The target was the HicA toxin of a Streptomyces toxin-antitoxin system. Its site was mostly a surface of β-strands and neighboring loops, with acidic, basic and aromatic side chains.

Target sequence: MASKKDTRQLIKKLESQGFDVTLRNGHYRVFKDGKFVQVMPSTPSDSRGLKNAMAYFKRAGFQP

Starting antibody Fv: VH: QVQLVQSGAEVKKPGASVKVSCKASGYTFEYTNIHWVRQAPGQGLEWMGNIRIKNGRTNYAEKFKNRVTMTRDTSISTAYMELSRLRSDDTAVYYCARDENYDYIDYWGQGTLVTVSS VL: DIVMTQSPLSLPVTPGEPASISCRSSQNLLDSLGDNYLEWYLQKPGQSPQLLIYKASNRASGVPDRFSGSGSGTDFTLKISRVEAEDVGVYYCFQSLDTPYTFGQGTKVEIK

Co-folded model of the target and the binder:
């Protein structure tokens, strides 16, 4: 599962592909071209939540 | 204290371009978005686009996409909006406004009147 | 585009009485954490717009408690519990969920 290091790496990859990621109240909010895409938790151990968030990122054009 | 100070009023002929500046002070410019919003006389507010200061990435409303360019110069904490091929219905007050990282717009500039007359 | 529809467009009020402005969006403005990307602005005569309410219901700093925002998803309301003369101007709702970001048409509040 996800670690803080893995989360930081995912954020960097998202940002390199034109996504913007902001941290607010313990959650990362992810935007593409000014449109809200999805949140992901800042805590790394929720594999089901991350898998769901990843699906939204992929629909917005993210290539993992 | 957050301030957005815009350049002065402009009068232009149809077909010309205008470039409005917006100088920010009192906060960390880099971690914000600057939005541009216009208001024709007696009309409502119209969002034109924004720029993320951190990386210069822009989002433009489709209506303006082929005529507007939004830029920034982080060394002087200033954002710019340039509108080309002006026509009389571009006469409006042009506002800059900021948000912090896609949260909400909280501070507005004083507005810049651009008059386009033939 | 997300269409924001305000009603009424003109609202004559008597000082001391309540006022209510409705805003409806063509799409759900709620994110997965329960935040609505909906703001209310007041533009007083001759002035720039000023923020009143963010995230549908939070008063901005310095905004009097007679202003309140409510609603979620697609239907939102701004209420002024006791209108004062300084409250005249045009009120706009605004969505910042998806580009192009859009304003409602504005509601002109004036003393009758």
């Amino acid at each position: 599962m996800a670690s803080k290091k893995d989360t930081r790496q995912l954020i960097k990859k998202l940002e390199s592909q034109g996504f913007d990621v902001t941290l607010r109240n313990g959650h990362y909010r992810v935007f593409k071209d000014g449109k809200f895409v999805q949140v992901m938790p800042s805590t790394p151990s929720d594999s089901r939540g991350l898998k769901n968030a990843m699906a939204y990122f992929k629909r917005a054009g993210f290539q993992p | 204290q957050v301030q957005l100070v815009q350049s002065g009023a402009e009068v232009k002929k149809p077909g010309a371009s205008v470039k409005v500046s917006c100088k920010a002070s009192g906060y960390t410019f880099e971690y914000t978005n600057i939005h541009w919003v216009r208001q024709a006389p007696g009309q409502g507010l119209e969002w034109m686009g924004n720029i993320r200061i951190k990386n210069g990435r822009t989002n433009y409303a489709e209506k303006f996409k082929n005529r507007v360019t939004m830029t920034r110069d982080t060394s002087i904490s200033t954002a710019y909006m340039e509108l080309s091929r002006l026509r009389s219905d571009d006469t409006a007050v042009y506002y800059c406004a900021r948000d912090e990282n896609y949260d909400y717009i909280d501070y507005w500039g004083q507005g810049t009147l651009v008059t386009v007359s033939s | 585009d997300i269409v924001m529809t305000q009603s009424p467009l003109s609202l004559p009020v008597t000082p001391g009485e309540p006022a209510s402005i409705s805003c409806r969006s063509s799409q759900n403005l709620l994110d997965s954490l329960g935040d609505n990307y909906l703001e209310w602005y007041l533009q007083k005569p001759g002035q720039s717009p000023q923020l009143l309410i963010y995230k549908a219901s939070n008063r901005a700093s310095g905004v009097p408690d007679r202003f309140s925002g409510s609603g979620s998803g697609t239907d939102f309301t701004l209420k002024i519990s006791r209108v004062e003369a300084e409250d005249v101007g045009v009120y706009y709702c605004f969505q910042s969920l998806d580009t192009p970001y859009t304003f409602g048409q504005g509601t002109k509040v004036e003393i009758k």

All structures and binding effects described here were predicted by computation, and none was measured in a laboratory. Antibody residues are marked HC (heavy chain) or LC (light chain) and numbered sequentially along each chain, while unmarked residues belong to the target. Each trial was compared with the parent sequence, the best design up to that point.

Trial 1 made the edit LC S32D in CDR-L1, where the serine hydrogen-bonded to Q38. It was predicted to destabilize the complex. The variant could not be placed reliably on the target, so its contacts offered no explanation.

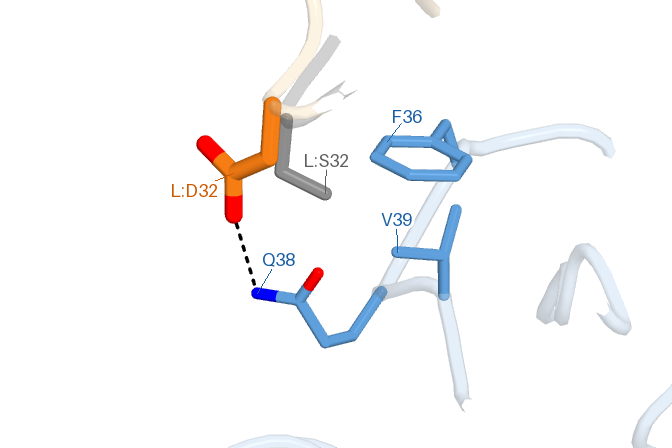
LC S32D near F36, Q38 and V39, with the old side chain in gray, the new one in orange and target residues in blue. The close-ups each come from a single predicted structure, whose polar contacts are dashed; the text goes by what most predictions agree on, which may be fewer bonds.

In trial 2, LC D35Y replaced a CDR-L1 aspartate that formed a salt bridge with R29. Predicted stability was about the same, and the edit was not kept. The tyrosine hydrogen-bonded to N25, and LC K55 no longer lay near the similarly charged R24, which together may have offset the lost bridge.

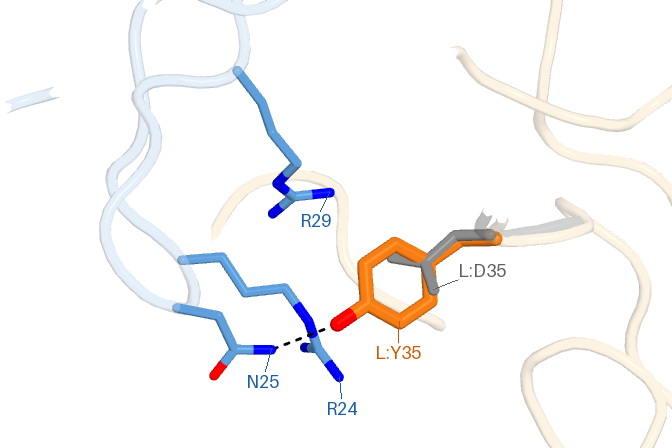
LC D35Y with R24, N25 and R29.

Trial 3 tested HC Y102W in CDR-H3, where the tyrosine lay against D20 and F31 and hydrogen-bonded to D20. The edit was expected to hurt, and no dependable binding geometry emerged. Tryptophan is bulkier and lacks the hydroxyl, so it may have fitted this spot poorly.

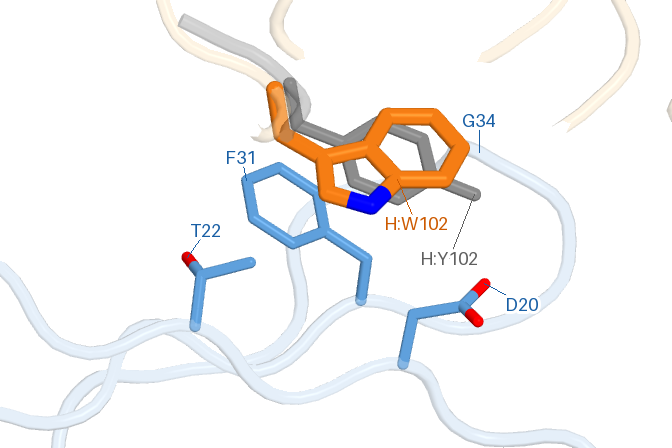
HC Y102W with D20, T22, F31 and G34.

Trial 4 introduced LC L97M in CDR-L3, where the leucine rested on F36 and shared a backbone hydrogen bond with it. This was predicted to stabilize the complex and entered the parent sequence. Methionine kept both interactions, and its flexible side chain may have settled better against the ring. LC K55 also ceased to sit near R24, leaving the cause uncertain.

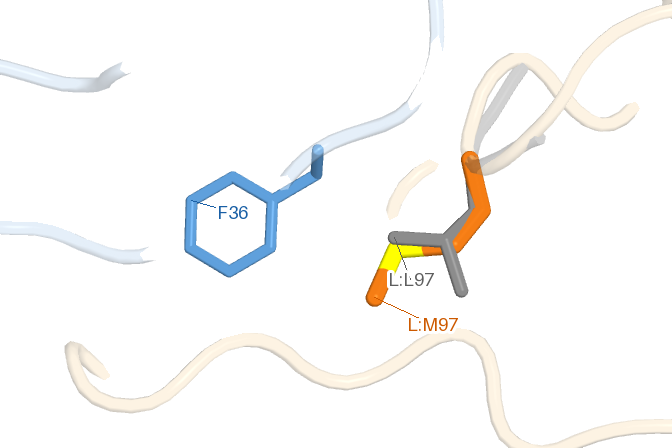
LC L97M beside F36.

Trial 5 combined HC N101D in CDR-H3 with LC D98N in CDR-L3. The asparagine had touched T22, while the aspartate had contacted K35 and formed a salt bridge with it. The pair was expected to help, and both edits were carried forward. HC D101 hydrogen-bonded to T22, and LC N98 stayed against K35 without the bridge. HC R52 gained a salt bridge with E15 and a hydrogen bond to the V21 backbone, HC N55 hydrogen-bonded to D20, and LC D35 lost a bridge to R24. The added polar contacts probably outweighed the losses, though neither edit could be credited alone.

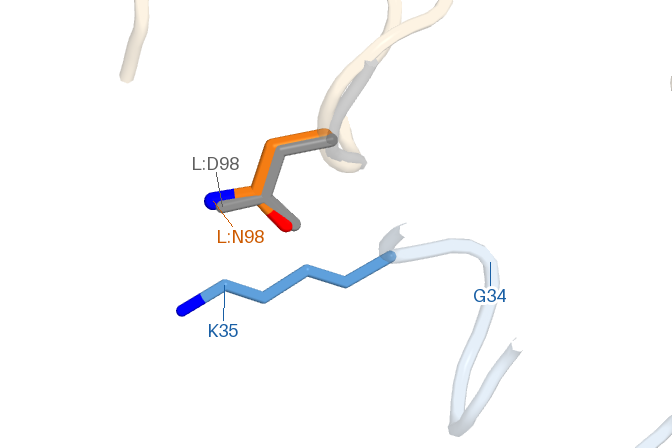
LC D98N with G34 and K35.

In trial 6, LC S32I replaced the serine that bonded to Q38. The complex was predicted to be strongly destabilized. Isoleucine lay against V39 instead, LC Y101 lost its packing against G34, and LC Y37 gained a hydrogen bond to R29. Nonpolar contact apparently could not substitute for a small hydrogen-bonding side chain.

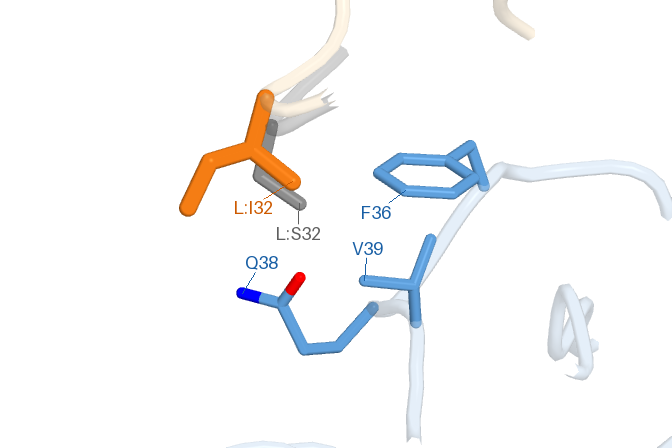
LC S32I with F36, Q38 and V39.

Trial 7 made LC Y101Q in CDR-L3, where the tyrosine covered G34 and hydrogen-bonded to its backbone. The edit was expected to be roughly neutral, and the parent sequence stood. Glutamine made no lasting target contact, and other interactions dropped out, including the HC R52 bridge to E15. New hydrogen bonds from HC D101 to T22 and LC N98 to F36, both involving backbone atoms, may have compensated.

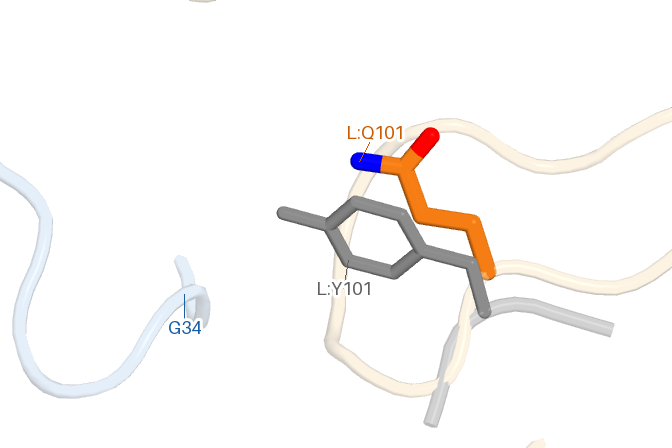
LC Y101Q beside G34.

Trial 8 tested HC Y102S. Besides its contacts with D20 and F31, the tyrosine now made a backbone hydrogen bond to R24. The edit was expected to hurt badly. The variant had no reliable placement, plausibly because serine was too short to bring its hydroxyl to D20 or replace the ring against F31.

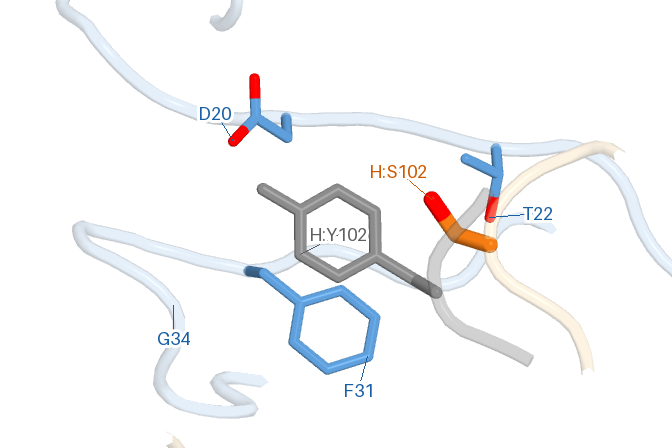
HC Y102S with D20, T22, F31 and G34.

In trial 9, HC Y102V changed the same tyrosine, which contacted D20, F31 and R24. A large destabilization was predicted, again without a trustworthy binding geometry. This suggested that a short, branched hydrophobic group could not stand in for the phenol ring.

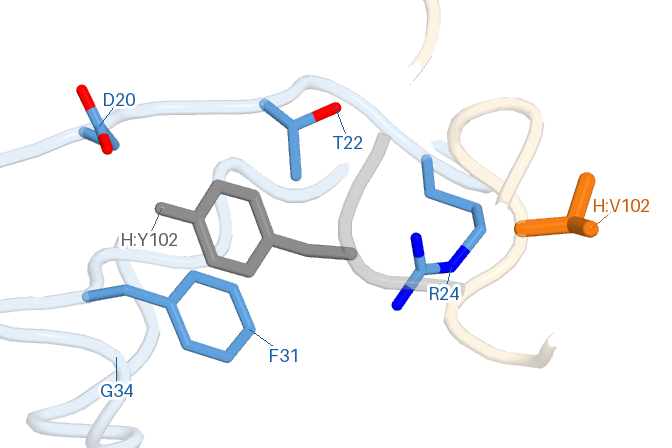
HC Y102V laid onto the parent's pose, with D20, T22, R24, F31 and G34.

Trial 10 paired LC S32M with LC L33P, replacing the serine bonded to Q38 and the leucine resting on H27 and V39. Together they were predicted to destabilize the complex severely. Methionine only grazed Q38 and V39, and proline retained V39 but not H27. The missing hydrogen bond, reduced packing or proline's constraint on the loop could each have contributed.

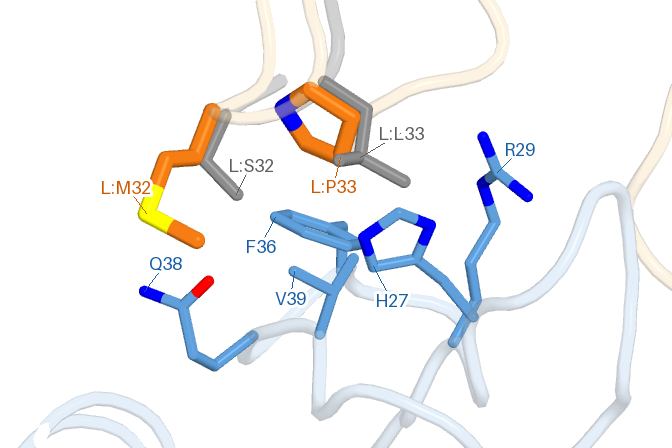
LC S32M and LC L33P with H27, R29, F36, Q38 and V39.

Trial 11 combined HC N33T in CDR-H1 and HC D99S in CDR-H3, at positions with no persistent target contact. The pair was expected to hurt greatly. Neither new residue engaged the target, but HC R52 lost its links to E15 and V21, and HC D103 lost its packing against R24, while LC Y37 gained a hydrogen bond to R29. One or both original residues may have helped position their contacting neighbors.

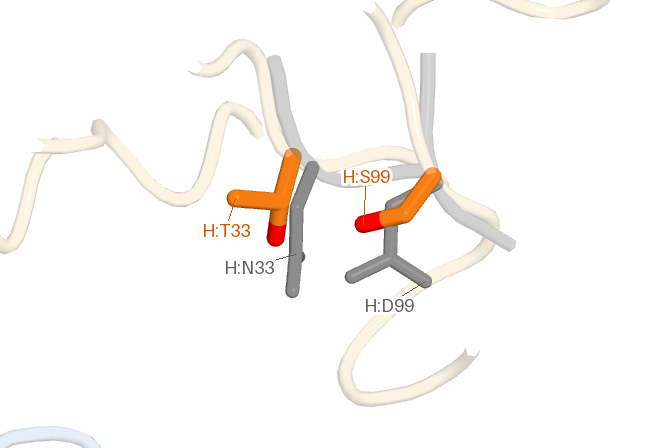
HC N33T and HC D99S, with no target residue near enough to draw.

In trial 12, HC Y102F and LC D35N altered the tyrosine contacting D20, F31 and R24 and the aspartate paired with R29. The combination was predicted to destabilize the complex. Phenylalanine still packed against D20 and F31 and made a backbone hydrogen bond to R29, but the bonds to D20 and R24 were gone. LC N35 had no stable contact, and LC D31 also lost its bridge to R29. Either set of polar losses could have been responsible.

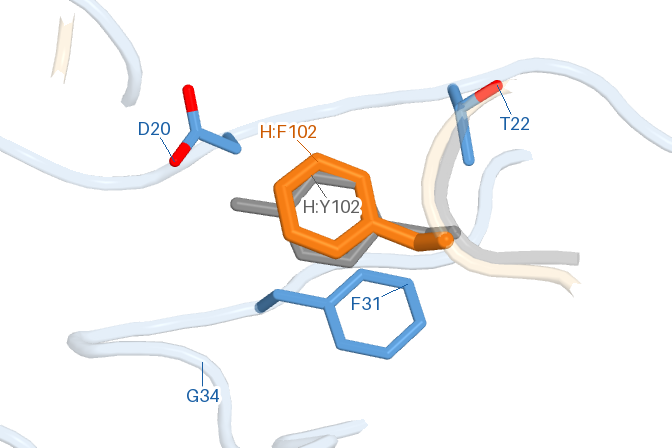
HC Y102F with D20, T22, F31 and G34.

Trial 13 introduced HC R57I in CDR-H2, where the arginine lay against G18 and D20 and formed a salt bridge with D20. It was expected to hurt severely. No convincing arrangement of the complex was found, but the loss of a long, positive side chain beside an acidic residue was a likely cause.

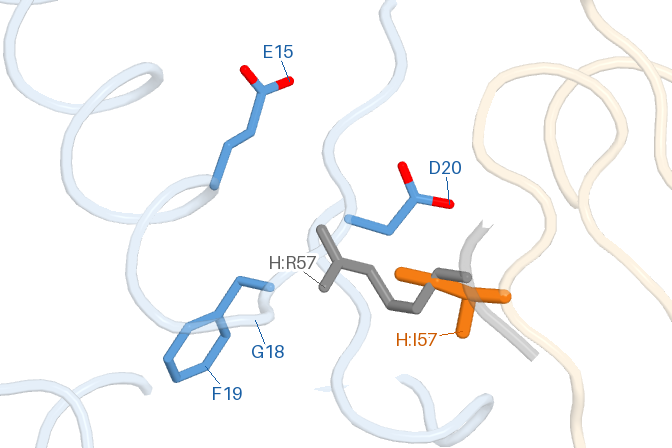
HC R57I with E15, G18, F19 and D20.

Trial 14 made HC R52I, also in CDR-H2. This arginine formed salt bridges with E15 and D20, packed against D20 and hydrogen-bonded to the V21 backbone. The prediction was a strong destabilization. Isoleucine only brushed D20, and packing was also lost between HC R57 and D20 and between LC Y101 and G34. A nonpolar side chain presumably could not sustain this charged network.

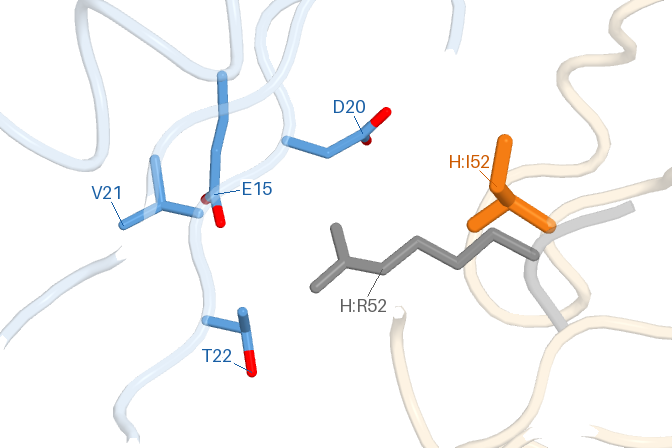
HC R52I with E15, D20, V21 and T22.

In trial 15, HC N33M replaced the CDR-H1 asparagine that had no persistent target contact. The edit was predicted to stabilize the complex and joined the parent sequence. Methionine did not engage the target either, although LC L33 gained contact with R29. The contacts did not clearly explain the result, which may have reflected better packing within the antibody.

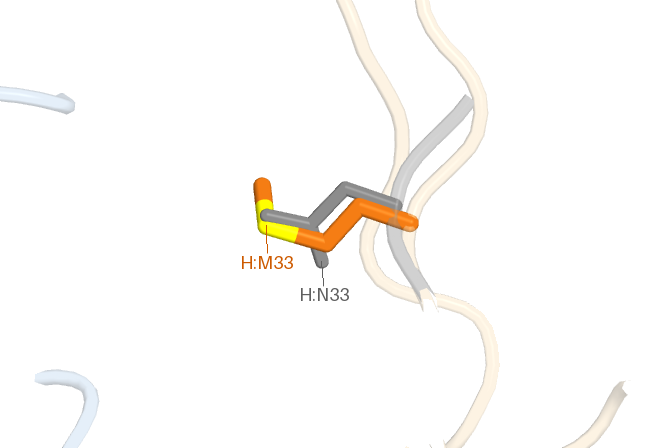
HC N33M, with no target residue near enough to draw.

Trial 16 tested HC D103Y in CDR-H3, where the aspartate lay against R24 in a salt bridge. It was expected to make little difference and was not adopted. Tyrosine still packed against R24, HC D101 gained a backbone hydrogen bond to that arginine, and LC K55 was no longer close to it. These changes may have balanced the lost charge pair.

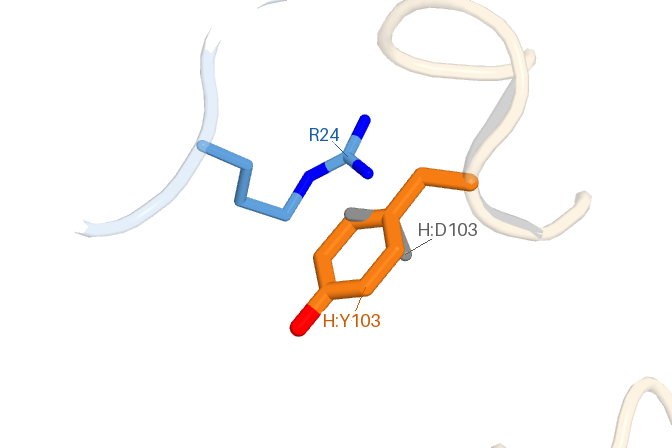
HC D103Y beside R24.

Trial 17 made HC R52H at the arginine that engaged E15, D20 and V21. This was expected to hurt. Histidine scarcely reached D20, and HC R57 lost a hydrogen bond to the E15 backbone. Like isoleucine, the mostly neutral histidine probably lacked the necessary length and charge.

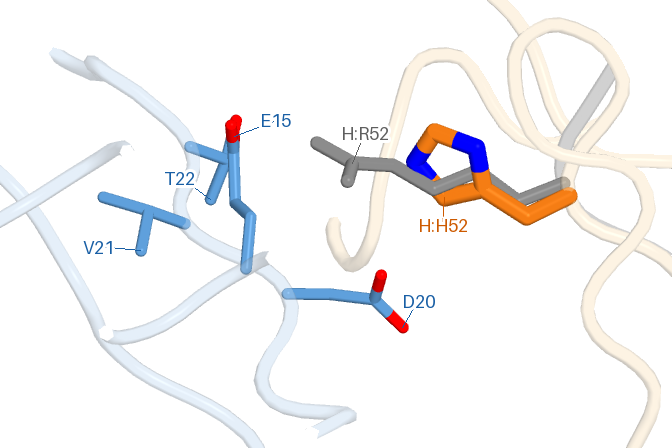
HC R52H with E15, D20, V21 and T22.

The best design carried HC N33M, HC N101D, LC L97M and LC D98N. It was predicted to form a much more stable complex than the starting design, and its interface was modelled with confidence.

Final sequence: VH: QVQLVQSGAEVKKPGASVKVSCKASGYTFEYTMIHWVRQAPGQGLEWMGNIRIKNGRTNYAEKFKNRVTMTRDTSISTAYMELSRLRSDDTAVYYCARDEDYDYIDYWGQGTLVTVSS VL: DIVMTQSPLSLPVTPGEPASISCRSSQNLLDSLGDNYLEWYLQKPGQSPQLLIYKASNRASGVPDRFSGSGSGTDFTLKISRVEAEDVGVYYCFQSMNTPYTFGQGTKVEIK

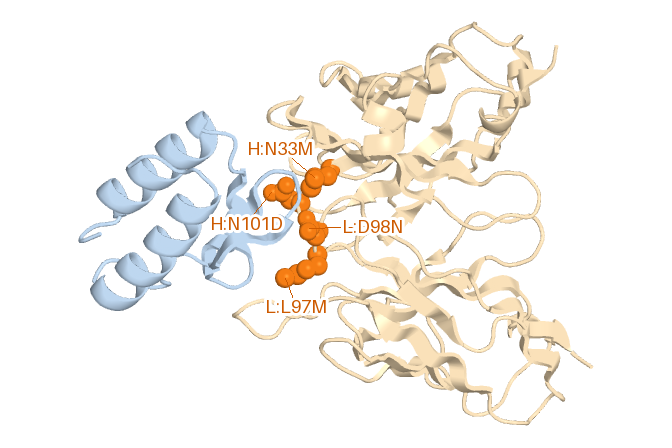
The whole final complex, with the target in pale blue, the antibody in pale orange and side chains that differ from the start as orange spheres.

Overall, the predictions favored arginines at HC 52 and HC 57 facing the acidic patch of E15 and D20, tyrosine at HC 102 to pack against F31 while hydrogen-bonding to D20, and a small, polar serine at LC 32 beside Q38. They also favored methionine at LC 97 against F36, methionine at HC 33 away from direct contact, and HC D101 together with LC N98. Aspartates at LC 31, LC 35 and HC 103 complemented R24 and R29, although the latter two each tolerated tyrosine, just as LC 101 tolerated glutamine. The predictions argued against replacing either arginine with a shorter, neutral residue, swapping the HC 102 ring for a small side chain or tryptophan, and adding charge or bulk at LC 32. They also disfavored HC N33T with HC D99S, HC Y102F with LC D35N, and LC S32M with LC L33P, though these edits were tested only as pairs.